Biochemist: The target is holo-[acyl-carrier-protein] synthase: MILGIGTDLIEIARIARSVERYGESFLHRVYTEEEIAYCQRKKKNAAESFAARFAAKEAGAKALGTGISRGVALTEFAVTREPSGRPVLQFHGRAAEIAKAMGIARVSLSLTHTKEMAMAVVIVEGE

The starting minibinder is: EDEFERDVSELVTLAAKGDEPRKALDLLKKVFNKYLSPKRRRFGENYFKQMEVLIKEGDPESKKAFKSIFLLLIGYMMLIVDRQRAAANQ

Folding the sequences together gives this model.
């Protein structure tokens, strides 16, 4: 049973400009250490990787019905990877507590992009 | 690059520009029918009717609602197709 769906669409250039302008303060406010390390290893594709993860976090927050607000930070929605390389979304902190209270048993993440845009979709499901 | 990824990329481009809602809706319906089973297409049926109304209304609030539903349906299709491909590899 679908308990929530969230999507987000963002300009890659907007994220690139935020990284250029604010550097570490932006990165650590939004991303986990593991996400930063992964995205920076993508070199010329770093901005695309950062933008996709930003979209994933926003989509995750929308799927929970919380938005990014009091007690829920973007770092609480972490994009990791399976051994196959497939991206997955994990909830931490207060986001994890909300997900547990909702009875979420399955989290699905899908990412796509064009040259200019990154898009994410998150679906959360119960049993 | 596969055909589904190209179709999704075109939909995302239309969503980002936002200036051709009739073209966007027509393409979304076509792509839905192309990749989703009849059961899965039913998820979109009432949304497509709402999107028709929103095009006719045309005010800023209706345009924003159209985009939100459009992105939701693109995302739904992406996840269902991902699941169909994963199941086929069992």
């Amino acid at each position: 049973m679908i308990l929530g769906i969230g999507t987000d669409l963002i300009e890659i250039a907007r994220i690139a400009r935020s990284v250029e302008r604010y550097g570490e303060s932006f990165l650590h406010r939004v991303y986990t250490e593991e996400e930063i390390a992964y995205c920076q290893r993508k070199k010329k594709n770093a901005a695309e990787s950062f933008a996709a993860r930003f979209a994933a976090k926003e989509a995750g927050a929308k799927a929970l019905g919380t938005g990014i607000s009091r007690g829920v930070a973007l770092t609480e929605f972490a994009v990791t990877r399976e051994p196959s390389g497939r991206p997955v979304l994990q909830f931490h902190g207060r986001a994890a507590e909300i997900a547990k209270a909702m009875g979420i048993a399955r989290v699905s993440l899908s990412l796509t992009h064009t040259k200019e845009m990154a898009m994410a979709v998150v679906i959360v499901e119960g049993e | 690059e596969d055909e589904f990824e190209r179709d999704v990329s075109e939909l995302v481009t239309l969503a980002a520009k936002g200036d051709e809602p009739r073209k966007a809706l027509d393409l979304l319906k076509k792509v839905f029918n192309k990749y989703l089973s009849p059961k899965r297409r039913r998820f979109g049926e009432n949304y497509f009717k709402q999107m028709e109304v929103l095009i006719k209304e045309g005010d800023p609030e209706s345009k924003k609602a159209f985009k939100s539903i459009f992105l939701l349906l693109i995302g739904y299709m992406m996840l269902i197709v991902d699941r169909q491909r994963a199941a086929a590899n069992q």

Structural biologist: The structures and the shifts in binding all come from a computational model; none is measured.

Biochemist: Binder Ser9, in helix 1, only grazes target Thr114. Suppose S9K is introduced. What happens to binding?

Structural biologist: It likely improves, so this candidate becomes the incumbent. Lys9 rests against target Thr114, probably because its longer side chain spans a gap that serine hardly crosses.

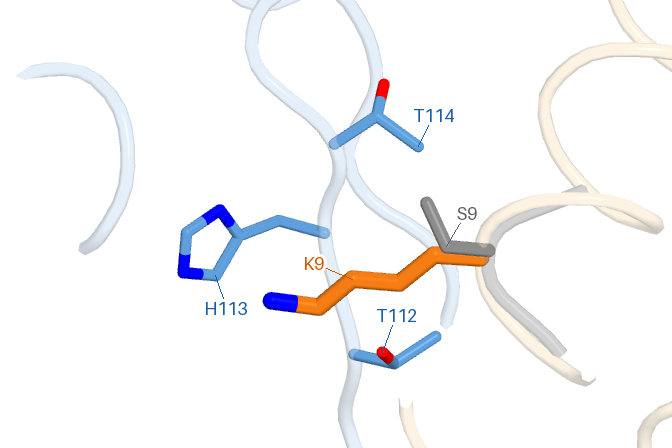
S9K is shown with the old side chain in gray, the new one in orange, and target Thr112, His113 and Thr114 in blue. In every panel, a dashed line is a polar contact in that particular model; the description keeps to bonds found in a majority of the models.

Biochemist: Binder Ala15, also in helix 1, brushes target Leu9. Does A15K strengthen binding?

Structural biologist: No, predicted binding gets much weaker, and the binder cannot be placed reliably. My inference is that a long, charged side chain fits poorly beside that hydrophobic leucine.

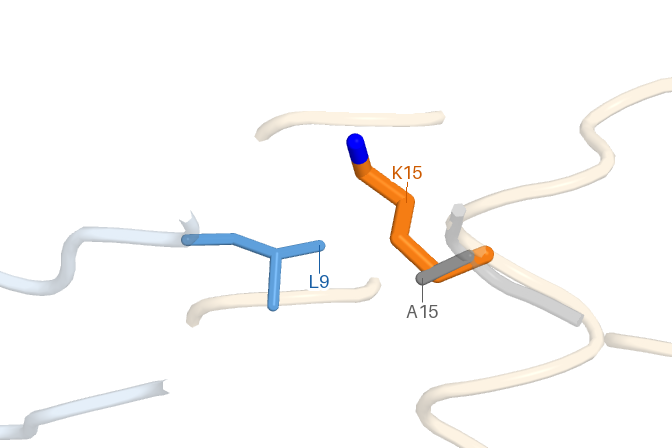
A15K is shown beside target Leu9.

Biochemist: In helix 4, binder Leu71 lies against target Leu9 and Met119. Is L71M a gain-of-affinity change?

Structural biologist: No, it reduces predicted affinity. Met71 keeps those neighbours and also reaches target Thr7, so the contacts alone don't explain the loss. Perhaps the more flexible methionine costs more to hold in place.

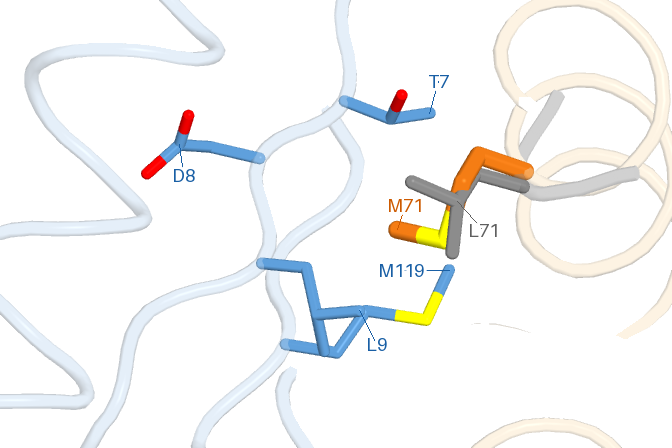
L71M is shown with target Thr7, Asp8, Leu9 and Met119.

Biochemist: Binder Leu79, further along helix 4, covers target Ser108, Leu109, Ser110, Val121 and Ile123. Is the L79P candidate a stronger binder?

Structural biologist: No, it is predicted to be far weaker, with no dependable bound arrangement. Proline lacks the backbone amide hydrogen that a helix uses for bonding, so it probably distorts helix 4 where it crosses the target's strands.

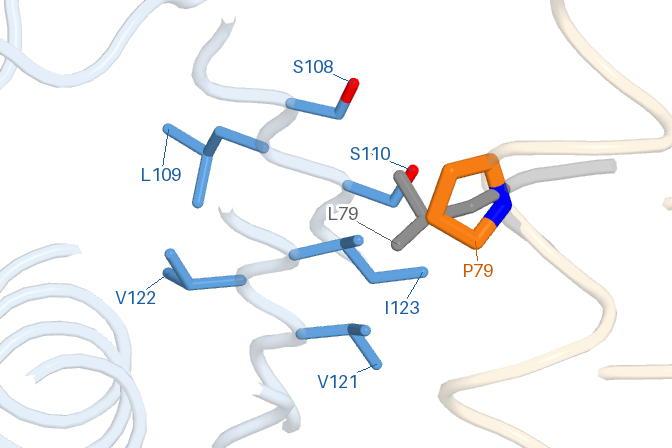
L79P is shown with target Ser108 to Ser110 and Val121 to Ile123.

Biochemist: Binder Leu72, in the same helix, contacts target Ile5. Summarise the consequence of L72Y.

Structural biologist: Sharply reduced binding in the model, and no trustworthy picture of the complex. Tyrosine's rigid ring and polar hydroxyl may not fit where leucine meets isoleucine.

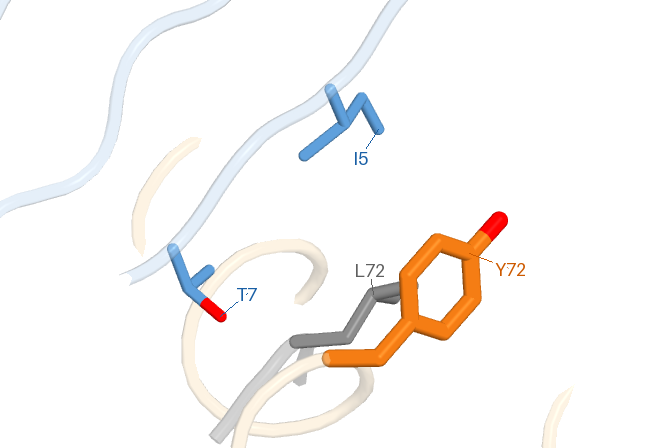
L72Y is shown near target Ile5 and Thr7.

Biochemist: Binder Gly75, in helix 4, lightly touches target Met119 and Val121. What would happen with G75P?

Structural biologist: Binding would probably weaken greatly. No convincing complex emerges, but a proline here could both kink the helix and crowd the target's surface.

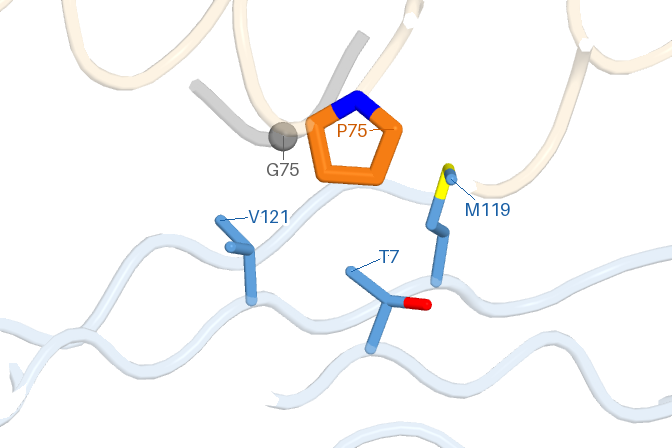
G75P is shown with target Thr7, Met119 and Val121.

Biochemist: At that same glycine, does G75D strengthen binding?

Structural biologist: No, computed binding is again far weaker, and the binder's placement is uncertain. Aspartate would probably bury a charge against target Met119 and Val121. Together, the two candidates suggest that the helix passes too close here to leave much room for a side chain.

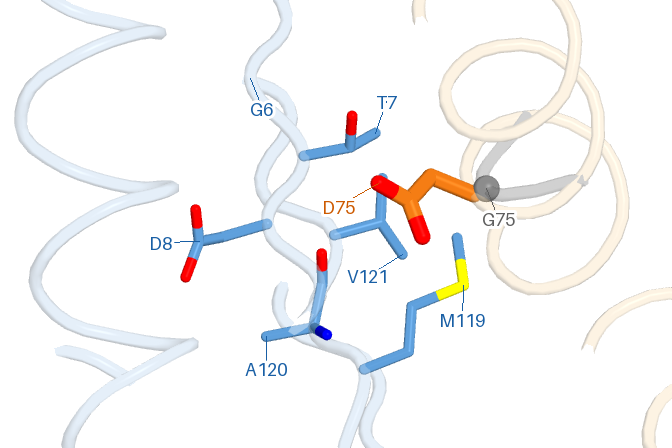
G75D, laid onto the incumbent's pose, is shown with target Gly6 to Asp8 and Met119 to Val121.

Biochemist: Binder Asp82, in helix 4, hydrogen-bonds to target Ser110. Does D82S gain affinity?

Structural biologist: No, predicted affinity falls. Ser82 makes no lasting contact with the target. Serine can form hydrogen bonds, but it is probably too short to reach this partner.

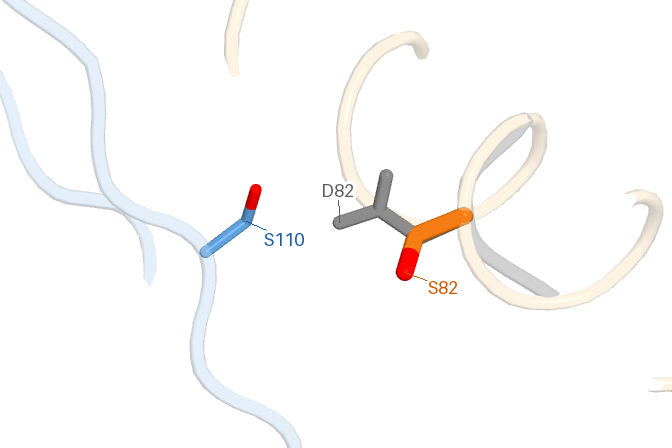
D82S is shown with target Ser110.

Biochemist: Back to binder Ala15 and its light contact with target Leu9. Is the A15W candidate a stronger binder?

Structural biologist: No, it is expected to be much weaker, and the model finds no reliable way to seat it. Since hydrophobic tryptophan and charged lysine both fare badly, bulk is the likely shared problem.

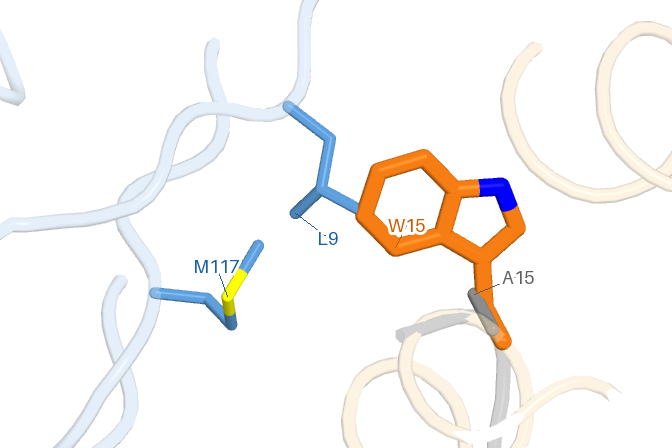
A15W, laid onto the incumbent's pose, is shown with target Leu9 and Met117.

Biochemist: Next door in helix 1, binder Ala16 sits against target Met117. Sum up the effect of A16P.

Structural biologist: Reduced binding, by prediction. Pro16 keeps target Met117 and adds target Leu9, so lost contact is not the explanation. Strain in the helical backbone may outweigh the extra packing.

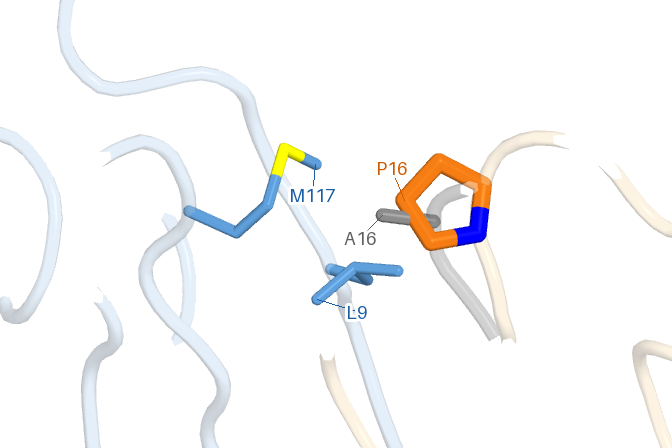
A16P is shown with target Leu9 and Met117.

Biochemist: Suppose D82E replaces the binder aspartate that hydrogen-bonds to target Ser110. What happens to binding?

Structural biologist: It likely improves, and the incumbent now carries S9K+D82E. Glu82 bonds to the same serine, so the gain comes with no new partner. Its extra methylene may let the carboxylate reach at a better angle, which would also fit the loss with the shorter serine.

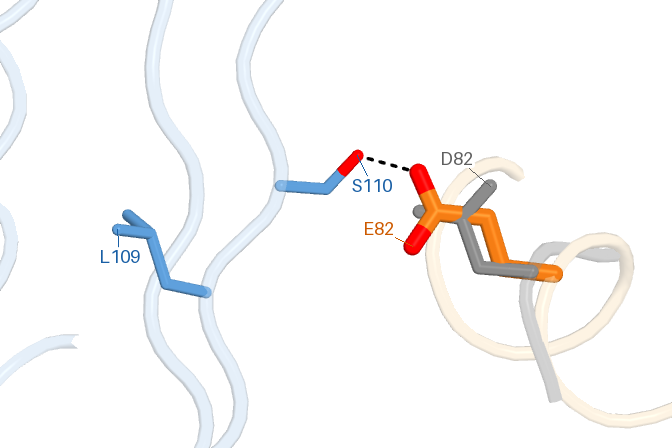
D82E is shown with target Leu109 and Ser110.

Biochemist: Binder Met78, in helix 4, lies across target Ser110, Thr112 and Met119. Does M78L strengthen binding?

Structural biologist: No, modelled binding gets far weaker. Leu78 only skims target Ser110 and Thr112 and loses Met119. Leucine is also hydrophobic, but its shorter, branched side chain apparently cannot stretch across the strands as methionine does.

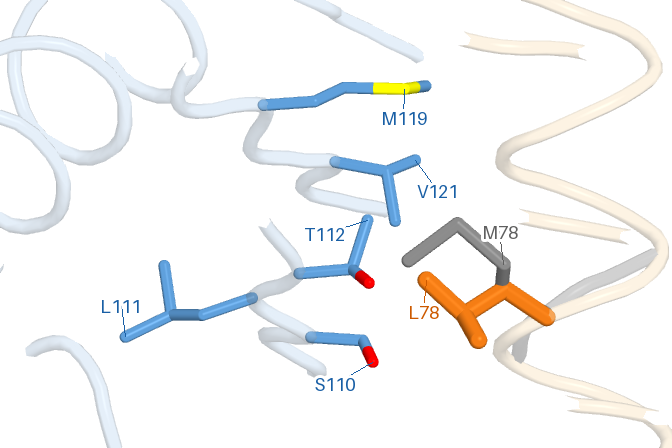
M78L is shown with target Ser110, Leu111, Thr112, Met119 and Val121.

Biochemist: Returning to binder Leu71, against target Leu9 and Met119, is L71Y a gain-of-affinity change?

Structural biologist: No, predicted affinity drops steeply, leaving no credible bound structure. The ring is probably too large. With methionine also losing ground, this spot seems to prefer leucine's particular shape.

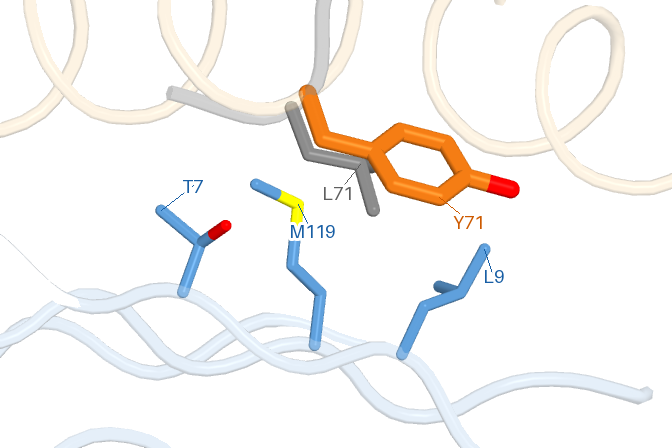
L71Y is shown with target Thr7, Leu9 and Met119.

Biochemist: M78E changes the binder methionine that spans target Ser110, Thr112 and Met119. Is that candidate a stronger binder?

Structural biologist: No, it is computed to be much weaker, and its position on the target is unresolved. Glutamate is unbranched through its methylenes, but it would probably put a poorly solvated charge beside target Met119. Taken with leucine, that suggests a need for both reach and nonpolar character.

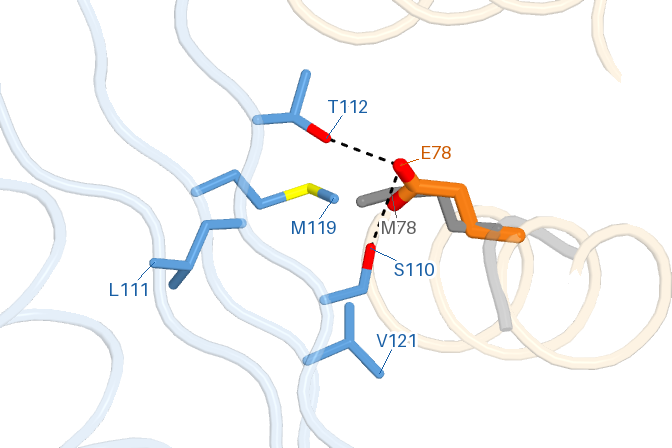
M78E is shown with target Ser110 to Thr112, Met119 and Val121.

Biochemist: Binder Leu79 still covers target Ser108 to Ser110, Val121 and Ile123. Summarise the consequence of L79Y.

Structural biologist: Reduced predicted binding. Tyr79 keeps target Ser108 and Ile123, reaches Ile2 and Glu125, and hydrogen-bonds to that glutamate, but gives up Leu109, Ser110 and Val121. Binder Met78 also loses target Met119, and binder Arg83 loses its hydrogen bond to target Ser108. Accommodating the ring seems to cost more than the new bond repays.

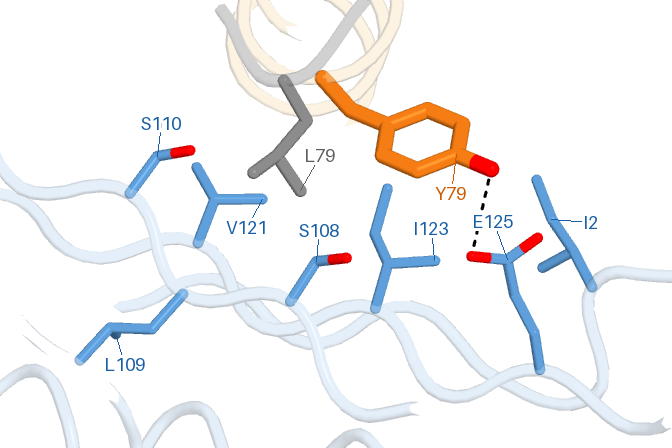
L79Y is shown with target Ile2, Ser108 to Ser110, Val121, Ile123 and Glu125.

Biochemist: Suppose L79I is introduced at that same leucine. What happens to binding?

Structural biologist: It likely improves a great deal, making this candidate the incumbent. Ile79 touches the same target residues as leucine, while binder Met78 gains contact with target Val121. Branching nearer the backbone may seat the helix more snugly, though the contacts only partly account for so large a gain.

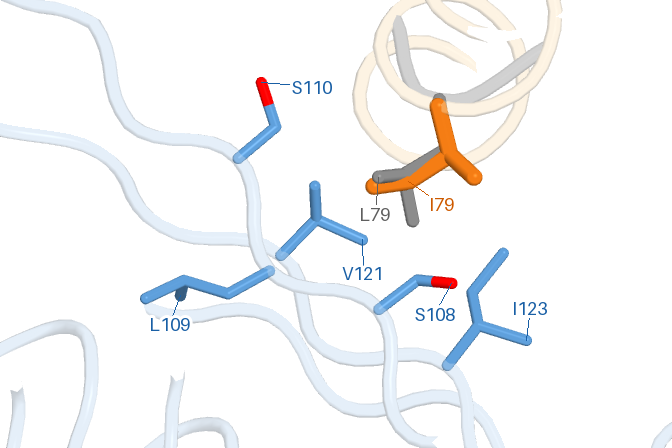
L79I is shown with target Ser108, Leu109, Ser110, Val121 and Ile123.

Biochemist: Which candidate ranks highest overall?

Structural biologist: S9K+D82E+L79I, which has a confidently modelled interface and is predicted to bind far better than the start. Its sequence is: EDEFERDVKELVTLAAKGDEPRKALDLLKKVFNKYLSPKRRRFGENYFKQMEVLIKEGDPESKKAFKSIFLLLIGYMMIIVERQRAAANQ

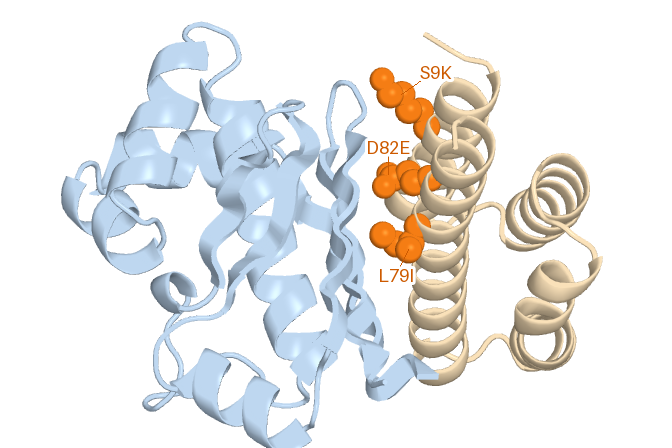
The whole final complex is shown with the target in pale blue, the binder in pale orange, and the S9K+D82E+L79I side chains as orange spheres.

Biochemist: So what does this target want from a binder?

Structural biologist: The predictions favor an intact helix 4 lying across the target's strands, with closely fitted nonpolar side chains. That means binder Leu71 against target Leu9 and Met119, binder Leu72 against target Ile5, the long binder Met78 reaching target Met119 and Val121, and binder Ile79 over target Ser108 to Ser110, Val121 and Ile123. Around that core they favor longer polar side chains: binder Glu82 to bond with target Ser110, and binder Lys9 to reach target Thr114.

Binder Val12 and Ile74 contact target Thr114 and Met119, respectively. Binder Arg83 hydrogen-bonds to target Ser108 and forms a salt bridge with target Glu125, despite the like charge of target Arg106 nearby. No candidate varies these binder positions, so their best side chains remain open.

The predictions also favor keeping binder Ala15 and Gly75 small. They argue against proline at binder positions 16, 75 and 79, tyrosine at 71, 72 and 79, negative charge at 75 and 78, and shorter side chains at 78 and 82. Shape appears to matter more here than touching additional target residues.